# Mutating a helical minibinder against a bacterial RNA-binding protein

The starting design is a 93-residue helical minibinder, set against an RNA-binding protein from Pseudomonadota. All structures and outcomes here are computed, so every verdict on binding is a prediction, not a measurement.

Target: MKPFALDPSMTTATGTFYPTGHVFALFANEEAARSAGQALQAQGRDDVAHATPPMILEHVVRTLGNADAPLPSVGAEGVIVRRIAQLASDGAHGLLLRATDSDAPETLRDLLQPLGPLAAFYYRRLVIEELVSAPAGPAR

Starting design: MTLREMKQEAFERLYEKAKKSYEEDGNIGGLFFAKRLYEVADKMTVEDLEEEKEELPEIAEMVFSEKHRDRLMELSYKFIDAQIEIKKEEEAQ

Folding the sequences together gives this model.
């Protein structure tokens, strides 16, 4: 895995974390994140970046900006950054992986759910889709 | 009415309907969608905009309340279609 780095294509015009075309998944601890990253790489996912809790707080959560602003200035990306902040403050590690044009949301969900993430967010051009939530999530 | 005026009118109607949906049934998804669509429309190519039109039924099931889904989709198509025509004019020089 490579270390996480935020580049200009991964933020909105107002600077909020929005890595279009990627999934950002949160894991309970470093061991879980590294194990998940190795499993993803073994399945041919070669662009997996690892974010420690300090990296998430410094580079993702800092993009939160004006979180209490009223609509329409509040968007899904701000709501999700708050959830990521909660998880990172509790010690969660992040993995960022690229979705290809051939990846359907169900394919990504089936890929990620067995790896045991606390949450997984697929950043699509117009919506953020939550692929996995809470460890007690539903069986499919 | 110019294409830019048609685009702006379509957005205003979309936003108003999304706000009404939020007020009536608590679904904020339409407002988030309308905001994002408006913010990124100018950055999308014609190909991107056509792709989003193809995806809109799936997106609408995720983010629009069932009661307002058809109207929100209709207004979204109007906005996207206006943006496509604006982009085509710009590309034609």
């Amino acid at each position: 895995m490579k270390p996480f780095a935020l580049d200009p294509s991964m933020t909105t015009a107002t600077g909020t974390f929005y890595p279009t075309g990627h999934v950002f998944a949160l894991f309970a601890n470093e061991e879980a994140a590294r194990s998940a990253g190795q499993a993803l790489q073994a399945q041919g996912r070669d662009d997996v970046a690892h974010a420690t809790p300090p990296m998430i707080l410094e580079h993702v959560v800092r993009t939160l900006g004006n979180a209490d602003a009223p609509l329409p200035s509040v968007g899904a990306e701000g709501v999700i950054v708050r959830r990521i902040a909660q998880l990172a403050s509790d010690g969660a590690h992040g993995l960022l992986l690229r979705a290809t044009d051939s990846d359907a949301p169900e394919t990504l969900r089936d890929l990620l759910q067995p790896l045991g993430p606390l949450a997984a967010f697929y950043y699509r051009r117009l919506v953020i889709e939550e692929l996995v939530s809470a460890p007690a999530g539903p069986a499919r | 009415m110019t294409l830019r005026e048609m685009k702006q009118e379509a957005f205003e109607r979309l936003y108003e309907k999304a706000k009404k949906s939020y007020e009536e049934d608590g679904n904020i998804g339409g407002l988030f969608f309308a905001k994002r669509l408006y913010e990124v429309a100018d950055k999308m190519t014609v190909e991107d905009l056509e792709e989003e039109k193809e995806e809109l039924p799936e997106i609408a099931e995720m983010v629009f309340s069932e009661k307002h889904r058809d109207r929100l989709m209709e207004l979204s198509y109007k906005f996207i279609d206006a943006q496509i025509e604006i982009k085509k004019e710009e590309e034609a020089q």

The binder covers two target patches. Helix 2, with help from helix 1, lies along the largely nonpolar stretch from target L71 to V79, which also carries the acidic E77. Helices 2 and 3 flank the target loop R124 to V127, offering acidic side chains to its arginines and hydrophobic ones to L126 and V127. Each round mutates the current lead, initially this design. Mutated positions always belong to the binder.

## Round 1: F32->I/E55->F

F32 rests on target V74, G75, A76 and V79, while E55 forms a salt bridge with target R124. Predicted binding is greatly reduced, and the pair is dropped. I32 reaches only V74 and A76, and F55 merely grazes R124. Lost packing and lost charge pairing could both contribute.

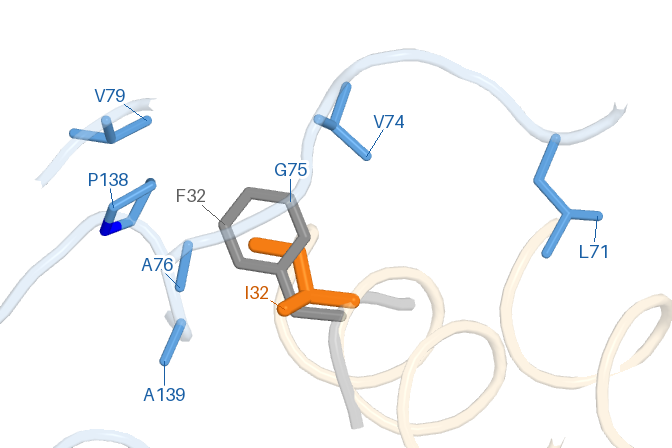
F32->I near target V74, G75, A76 and V79, with the old side chain gray, the new one orange and target residues blue. Here and below, any dashes link polar atoms that lie close in one sampled model; the text goes by what most predictions agree on, which may be fewer bonds.

## Round 2: F32->K/R36->W

Besides F32, this round replaces R36, which packs against target Y18 and L126 and hydrogen-bonds to the backbone of R125. The pair is predicted to weaken binding severely and is discarded. No reliable pose emerges. A charge on a nonpolar patch and a bulky ring replacing arginine are both plausible causes.

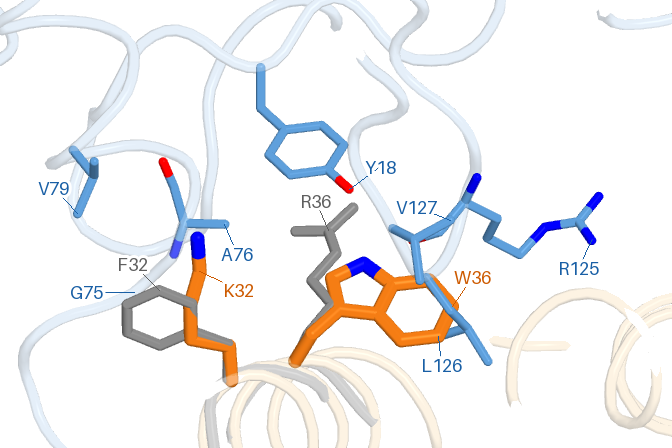
F32->K/R36->W, overlaid on the earlier pose, near target Y18, A76, V79, R125 and L126.

## Round 3: F32->H

F32 alone now changes, above the same target patch. Predicted binding is reduced, so phenylalanine stays. H32 touches target Y18 and A76 and hydrogen-bonds to E77, but leaves V74, G75 and V79. The new bond apparently cannot repay the nonpolar coverage of a larger ring.

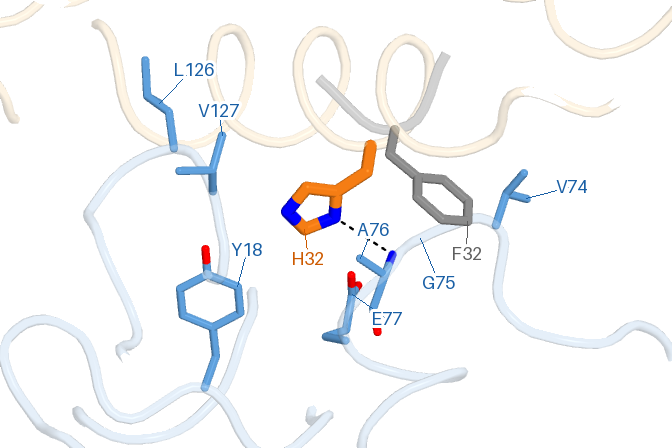
F32->H among target Y18, V74, G75, A76 and E77.

## Round 4: M6->R/Y15->R

In helix 1, M6 has no stable target contact and Y15 leans on target P72. Predicted binding is improved, and this variant becomes the current lead. Neither arginine holds a steady contact, and binder I28 and K35 lose some packing. The contacts do not explain the gain, and neither mutation can be credited alone.

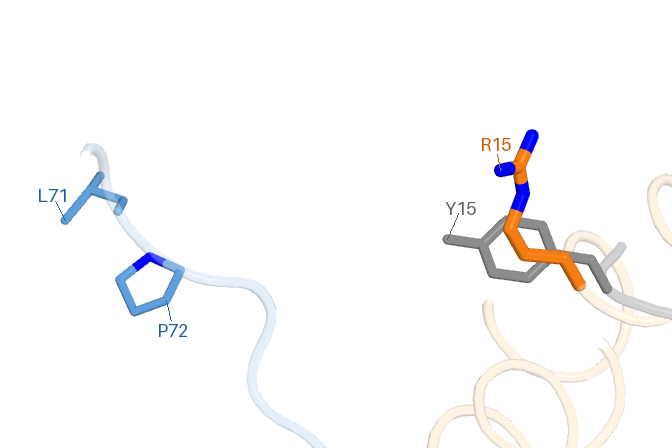
Y15->R beside target L71 and P72.

## Round 5: F32->Y

F32, still spanning target V74, G75, A76 and V79, acquires a hydroxyl. The mutation is predicted to strengthen binding and is carried forward. Y32 gives up V74 but keeps the rest, adds packing on target L71 and P72, and hydrogen-bonds to the L71 backbone. Tyrosine probably succeeds by adding a polar anchor while retaining the broad ring that isoleucine and histidine lack.

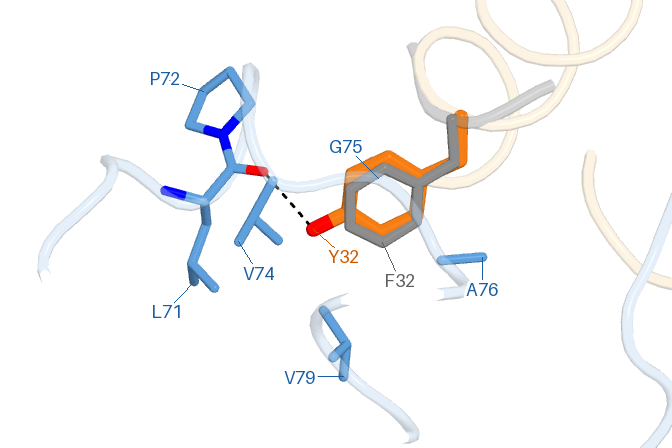
Y32, from F32->Y, with target L71, P72, G75, A76 and V79.

## Round 6: I28->M

I28, in helix 2, touches target L71. With methionine, predicted binding is reduced, and the lead stands. M28 still meets L71, but binder Y32 loses its hydrogen bond and its packing on target P72 and V79. The longer, more flexible side chain may unsettle its neighbor one turn along the helix.

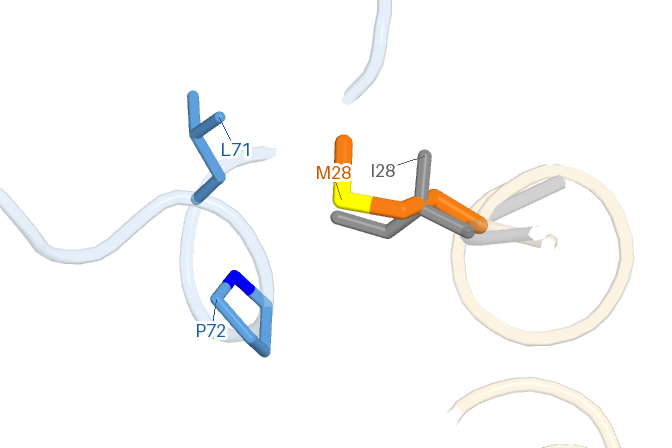
I28->M next to target L71 and P72.

## Round 7: K35->R/R36->Q

K35 touches target G75 and pairs with E77; R36 contacts target Y18, L126 and the R125 backbone. Predicted binding is sharply reduced, and both mutations are rejected. R35 keeps the salt bridge but leaves G75, and Q36 retains the arginine's contacts. Binder Y32, however, loses its hydrogen bond and target P72, suggesting that helix 2 seats differently.

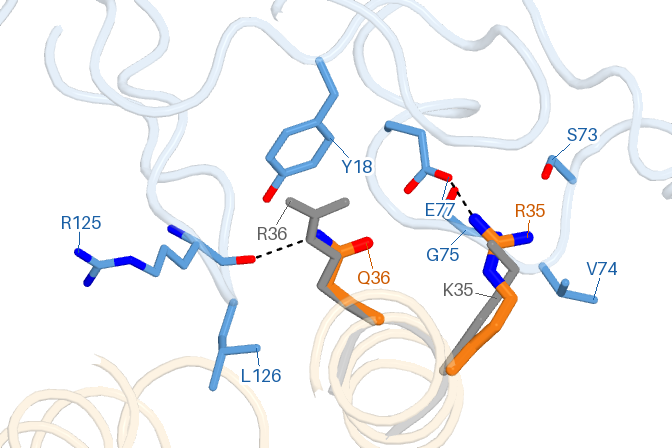
K35->R/R36->Q with target Y18, G75, E77, R125 and L126.

## Round 8: Y22->M/R36->V

Y22 only brushes target P72, whereas R36 reaches from target Y18 to R125 and L126. These mutations are predicted to weaken binding drastically and are not kept. The binder has no dependable placement. Valine is short and cannot hydrogen-bond through its side chain, which may matter, although Y22->M could share responsibility.

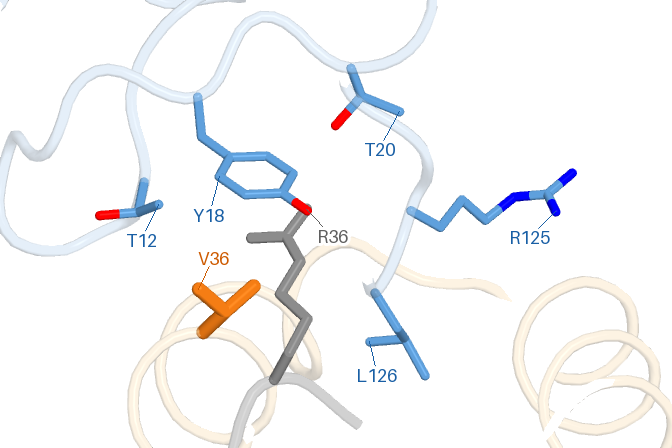
R36->V near target Y18, T20, R125 and L126.

## Round 9: L37->F/D48->L

L37 sits against target L126, and D48 packs on and salt-bridges target R125. Predicted binding is heavily reduced, leaving the lead in place. Both replacements still touch their partners, but R125 loses its bridges to binder positions 48 and 51, and Y32 loses its hydrogen bond. Nonpolar contact seems a poor substitute for charge pairing here, though F37 may also interfere.

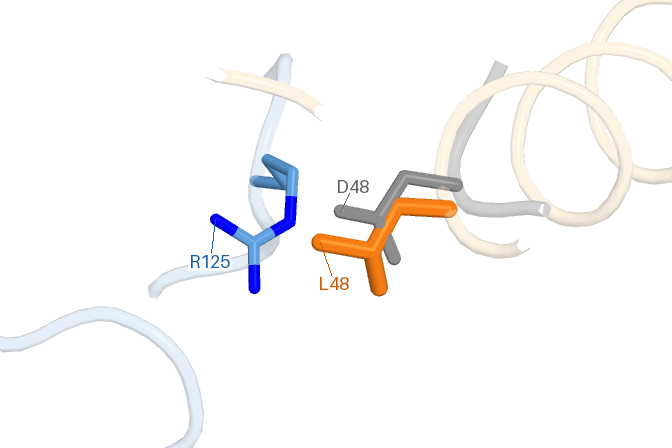
D48->L facing target R125.

## Round 10: Y22->M/I59->E

Y22 grazes target P72, and I59 rests on target V127. The variant is set aside, as predicted binding is greatly reduced. M22 makes no lasting contact, while E59 still meets V127, placing a charge against a hydrophobic side chain. That mismatch may be costly, and the Y32 hydrogen bond and the binder E51 bridge to target R125 also disappear.

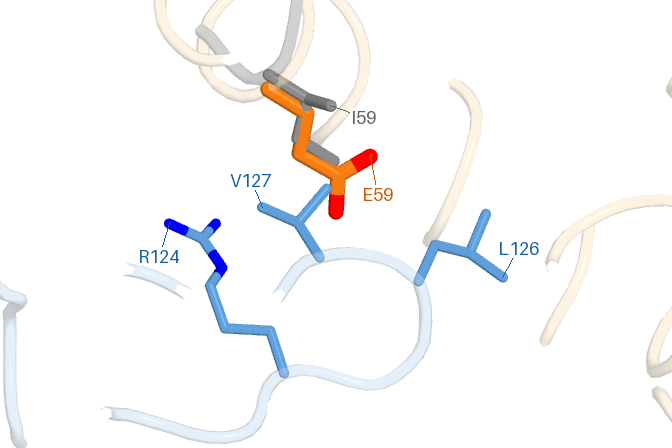
I59->E beside target R124, L126 and V127.

## Round 11: L31->I/I59->Y

L31 lies at the fringe of target P72, and I59 contacts only target V127. Predicted binding is improved, and both mutations join the current lead. I31 packs against P72, Y59 spreads across target R124, L126 and V127, and binder V63 now reaches V127. Fuller packing on both patches is the likely reason, with neither mutation's share isolated.

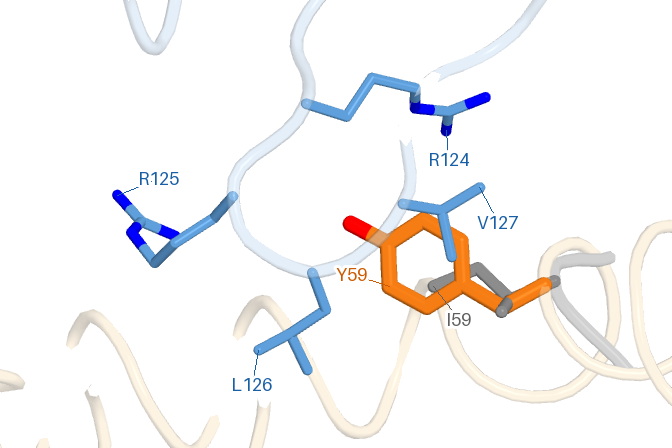
I59->Y with target R124, R125, L126 and V127.

## Round 12: E39->D

In the current lead, E39 hydrogen-bonds to the backbone of target A13, despite lying near the like-charged target E77. Shortening it is predicted to weaken binding, so glutamate remains. D39 has no steady partner, and binder Y22, I28 and I31 lose packing around target L71 and P72. Aspartate is probably too short to reach A13.

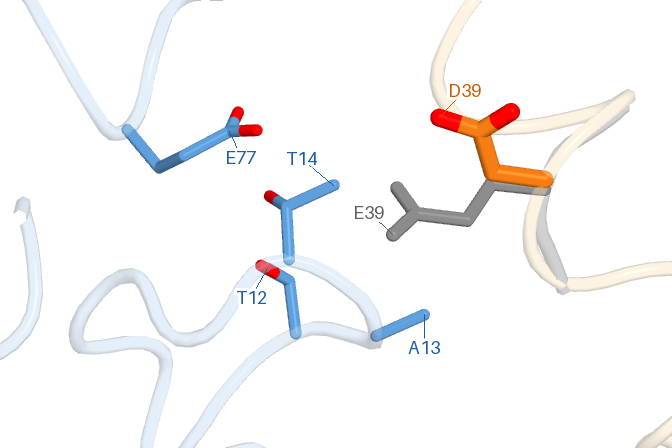
E39->D near target T12, A13, T14 and E77.

## Round 13: E39->T

Threonine replaces the same glutamate, removing the charge near target E77. Predicted binding is strongly reduced, and the mutation is dropped. T39 also misses target A13. Binder K35 trades its E77 salt bridge for a hydrogen bond to the target S73 backbone, while I31 and Y32 leave target P72. Reaching A13 appears to matter more than relieving repulsion.

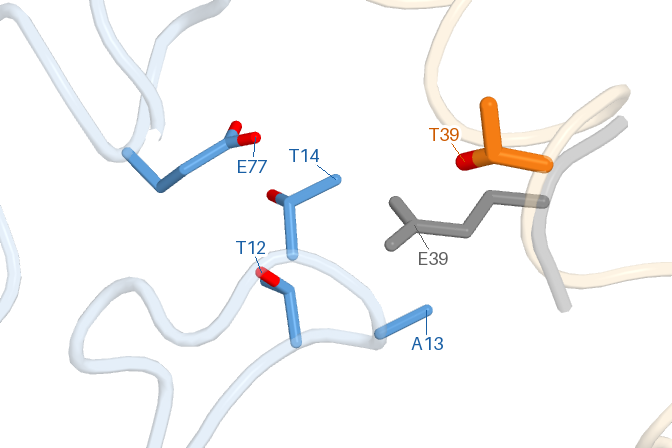
E39->T near target T12, A13, T14 and E77.

## Round 14: E52->L/E58->K

E52 packs on target R125 and L126 and pairs with R125. E58 pairs with target R124, close to the acidic E129. The double mutation is predicted to weaken binding profoundly and goes no further. Its pose is too uncertain to interpret, but removing two acids and adding a lysine plausibly spoils the charge match with the arginines.

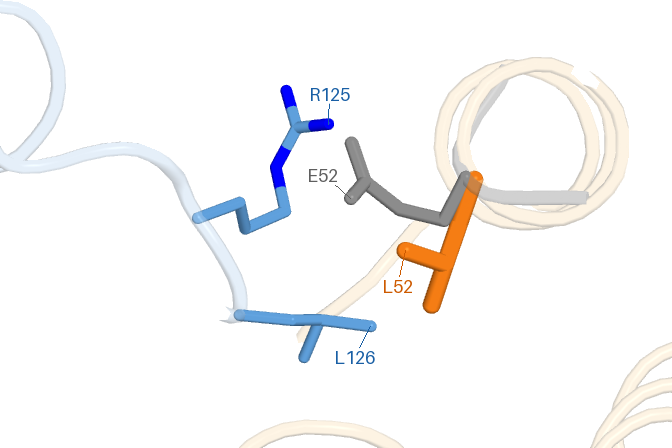
E52->L, overlaid on the earlier pose, beside target R125 and L126.

## Round 15: M44->Q/E51->D

M44, in a loop, lies against target R125, which E51 salt-bridges. Predicted binding is much reduced, and the lead is retained. Q44 scarcely reaches R125; D51 keeps its bridge, but binder E52 loses its own. Side-chain length and nonpolar packing around this arginine may matter alongside charge.

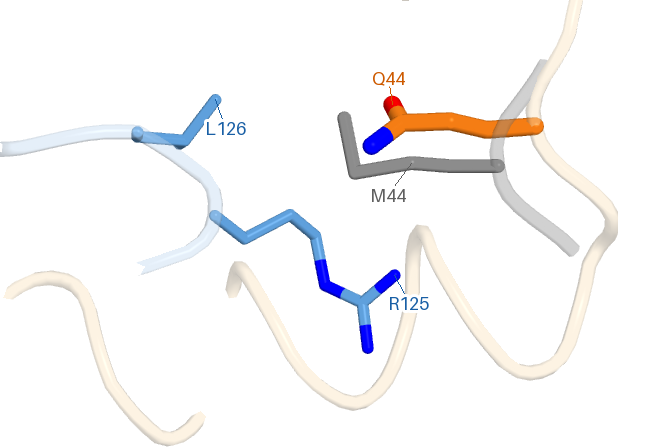
M44->Q by target R125 and L126.

## Round 16: F33->L/E52->L

F33 covers target L126 and V127, and E52 contacts target R125 and L126. Predicted binding is reduced, so neither mutation is adopted. L33 loses V127, while L52 keeps the packing without the salt bridge. Binder E55 switches from target R124 to R125, and binder D48 and Y59 gain hydrogen bonds to R125, apparently without compensating. The milder loss than in round 14 hints that E58->K contributed there.

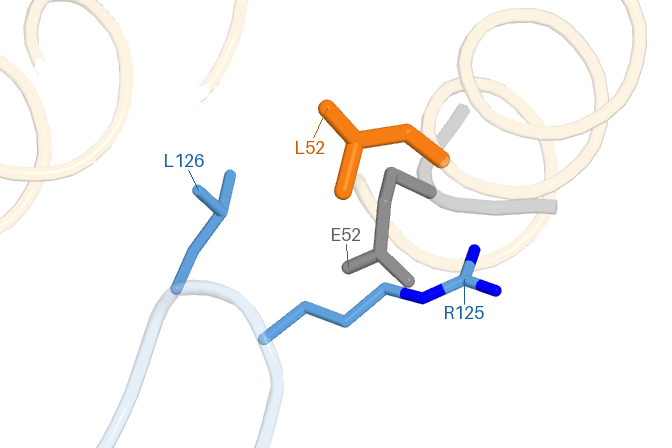
E52->L against target R125 and L126.

## What the target wants from a binder

The best design is the round 11 lead, carrying M6->R/Y15->R/L31->I/F32->Y/I59->Y. Its modeled interface is confident, and its predicted binding is greatly improved over the start.

Final design: MTLRERKQEAFERLREKAKKSYEEDGNIGGIYFAKRLYEVADKMTVEDLEEEKEELPEYAEMVFSEKHRDRLMELSYKFIDAQIEIKKEEEAQ

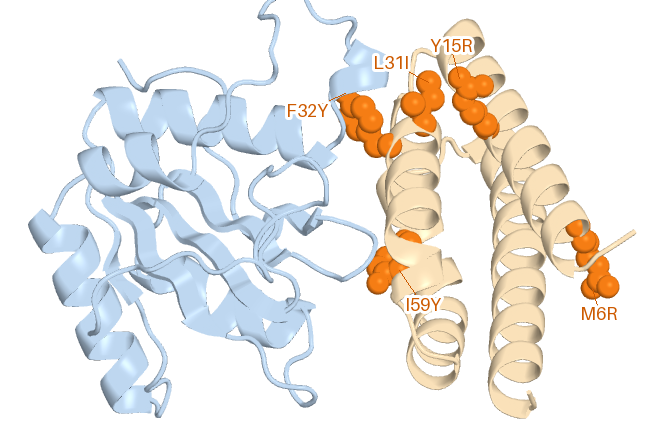
The final complex, with the target pale blue, the binder pale orange and side chains that differ from the start as orange spheres.

On the target's L71 to V79 patch, the predictions favor tyrosine at binder position 32, combining broad packing with a backbone hydrogen bond, supported by isoleucines at 28 and 31. Nearby, they favor K35 paired with target E77, R36 spanning target Y18, T20, R125 and L126, and glutamate at 39, long enough to reach target A13.

At the target's R124 to V127 loop, they favor acids at binder positions 48, 51, 52, 55 and 58 facing the arginines, M44 against R125, and F33, L37 and Y59 covering L126 and V127. These preferences, like those at 31, 35 and 36, rest on paired mutations and are less certain individually.

The predictions argue against smaller rings or aliphatic side chains at 32, short side chains at 39, charges on nonpolar patches, and hydrophobic replacements for the acids. Even a conservative swap can be costly in the model when it disturbs Y32 or the salt bridges around target R125.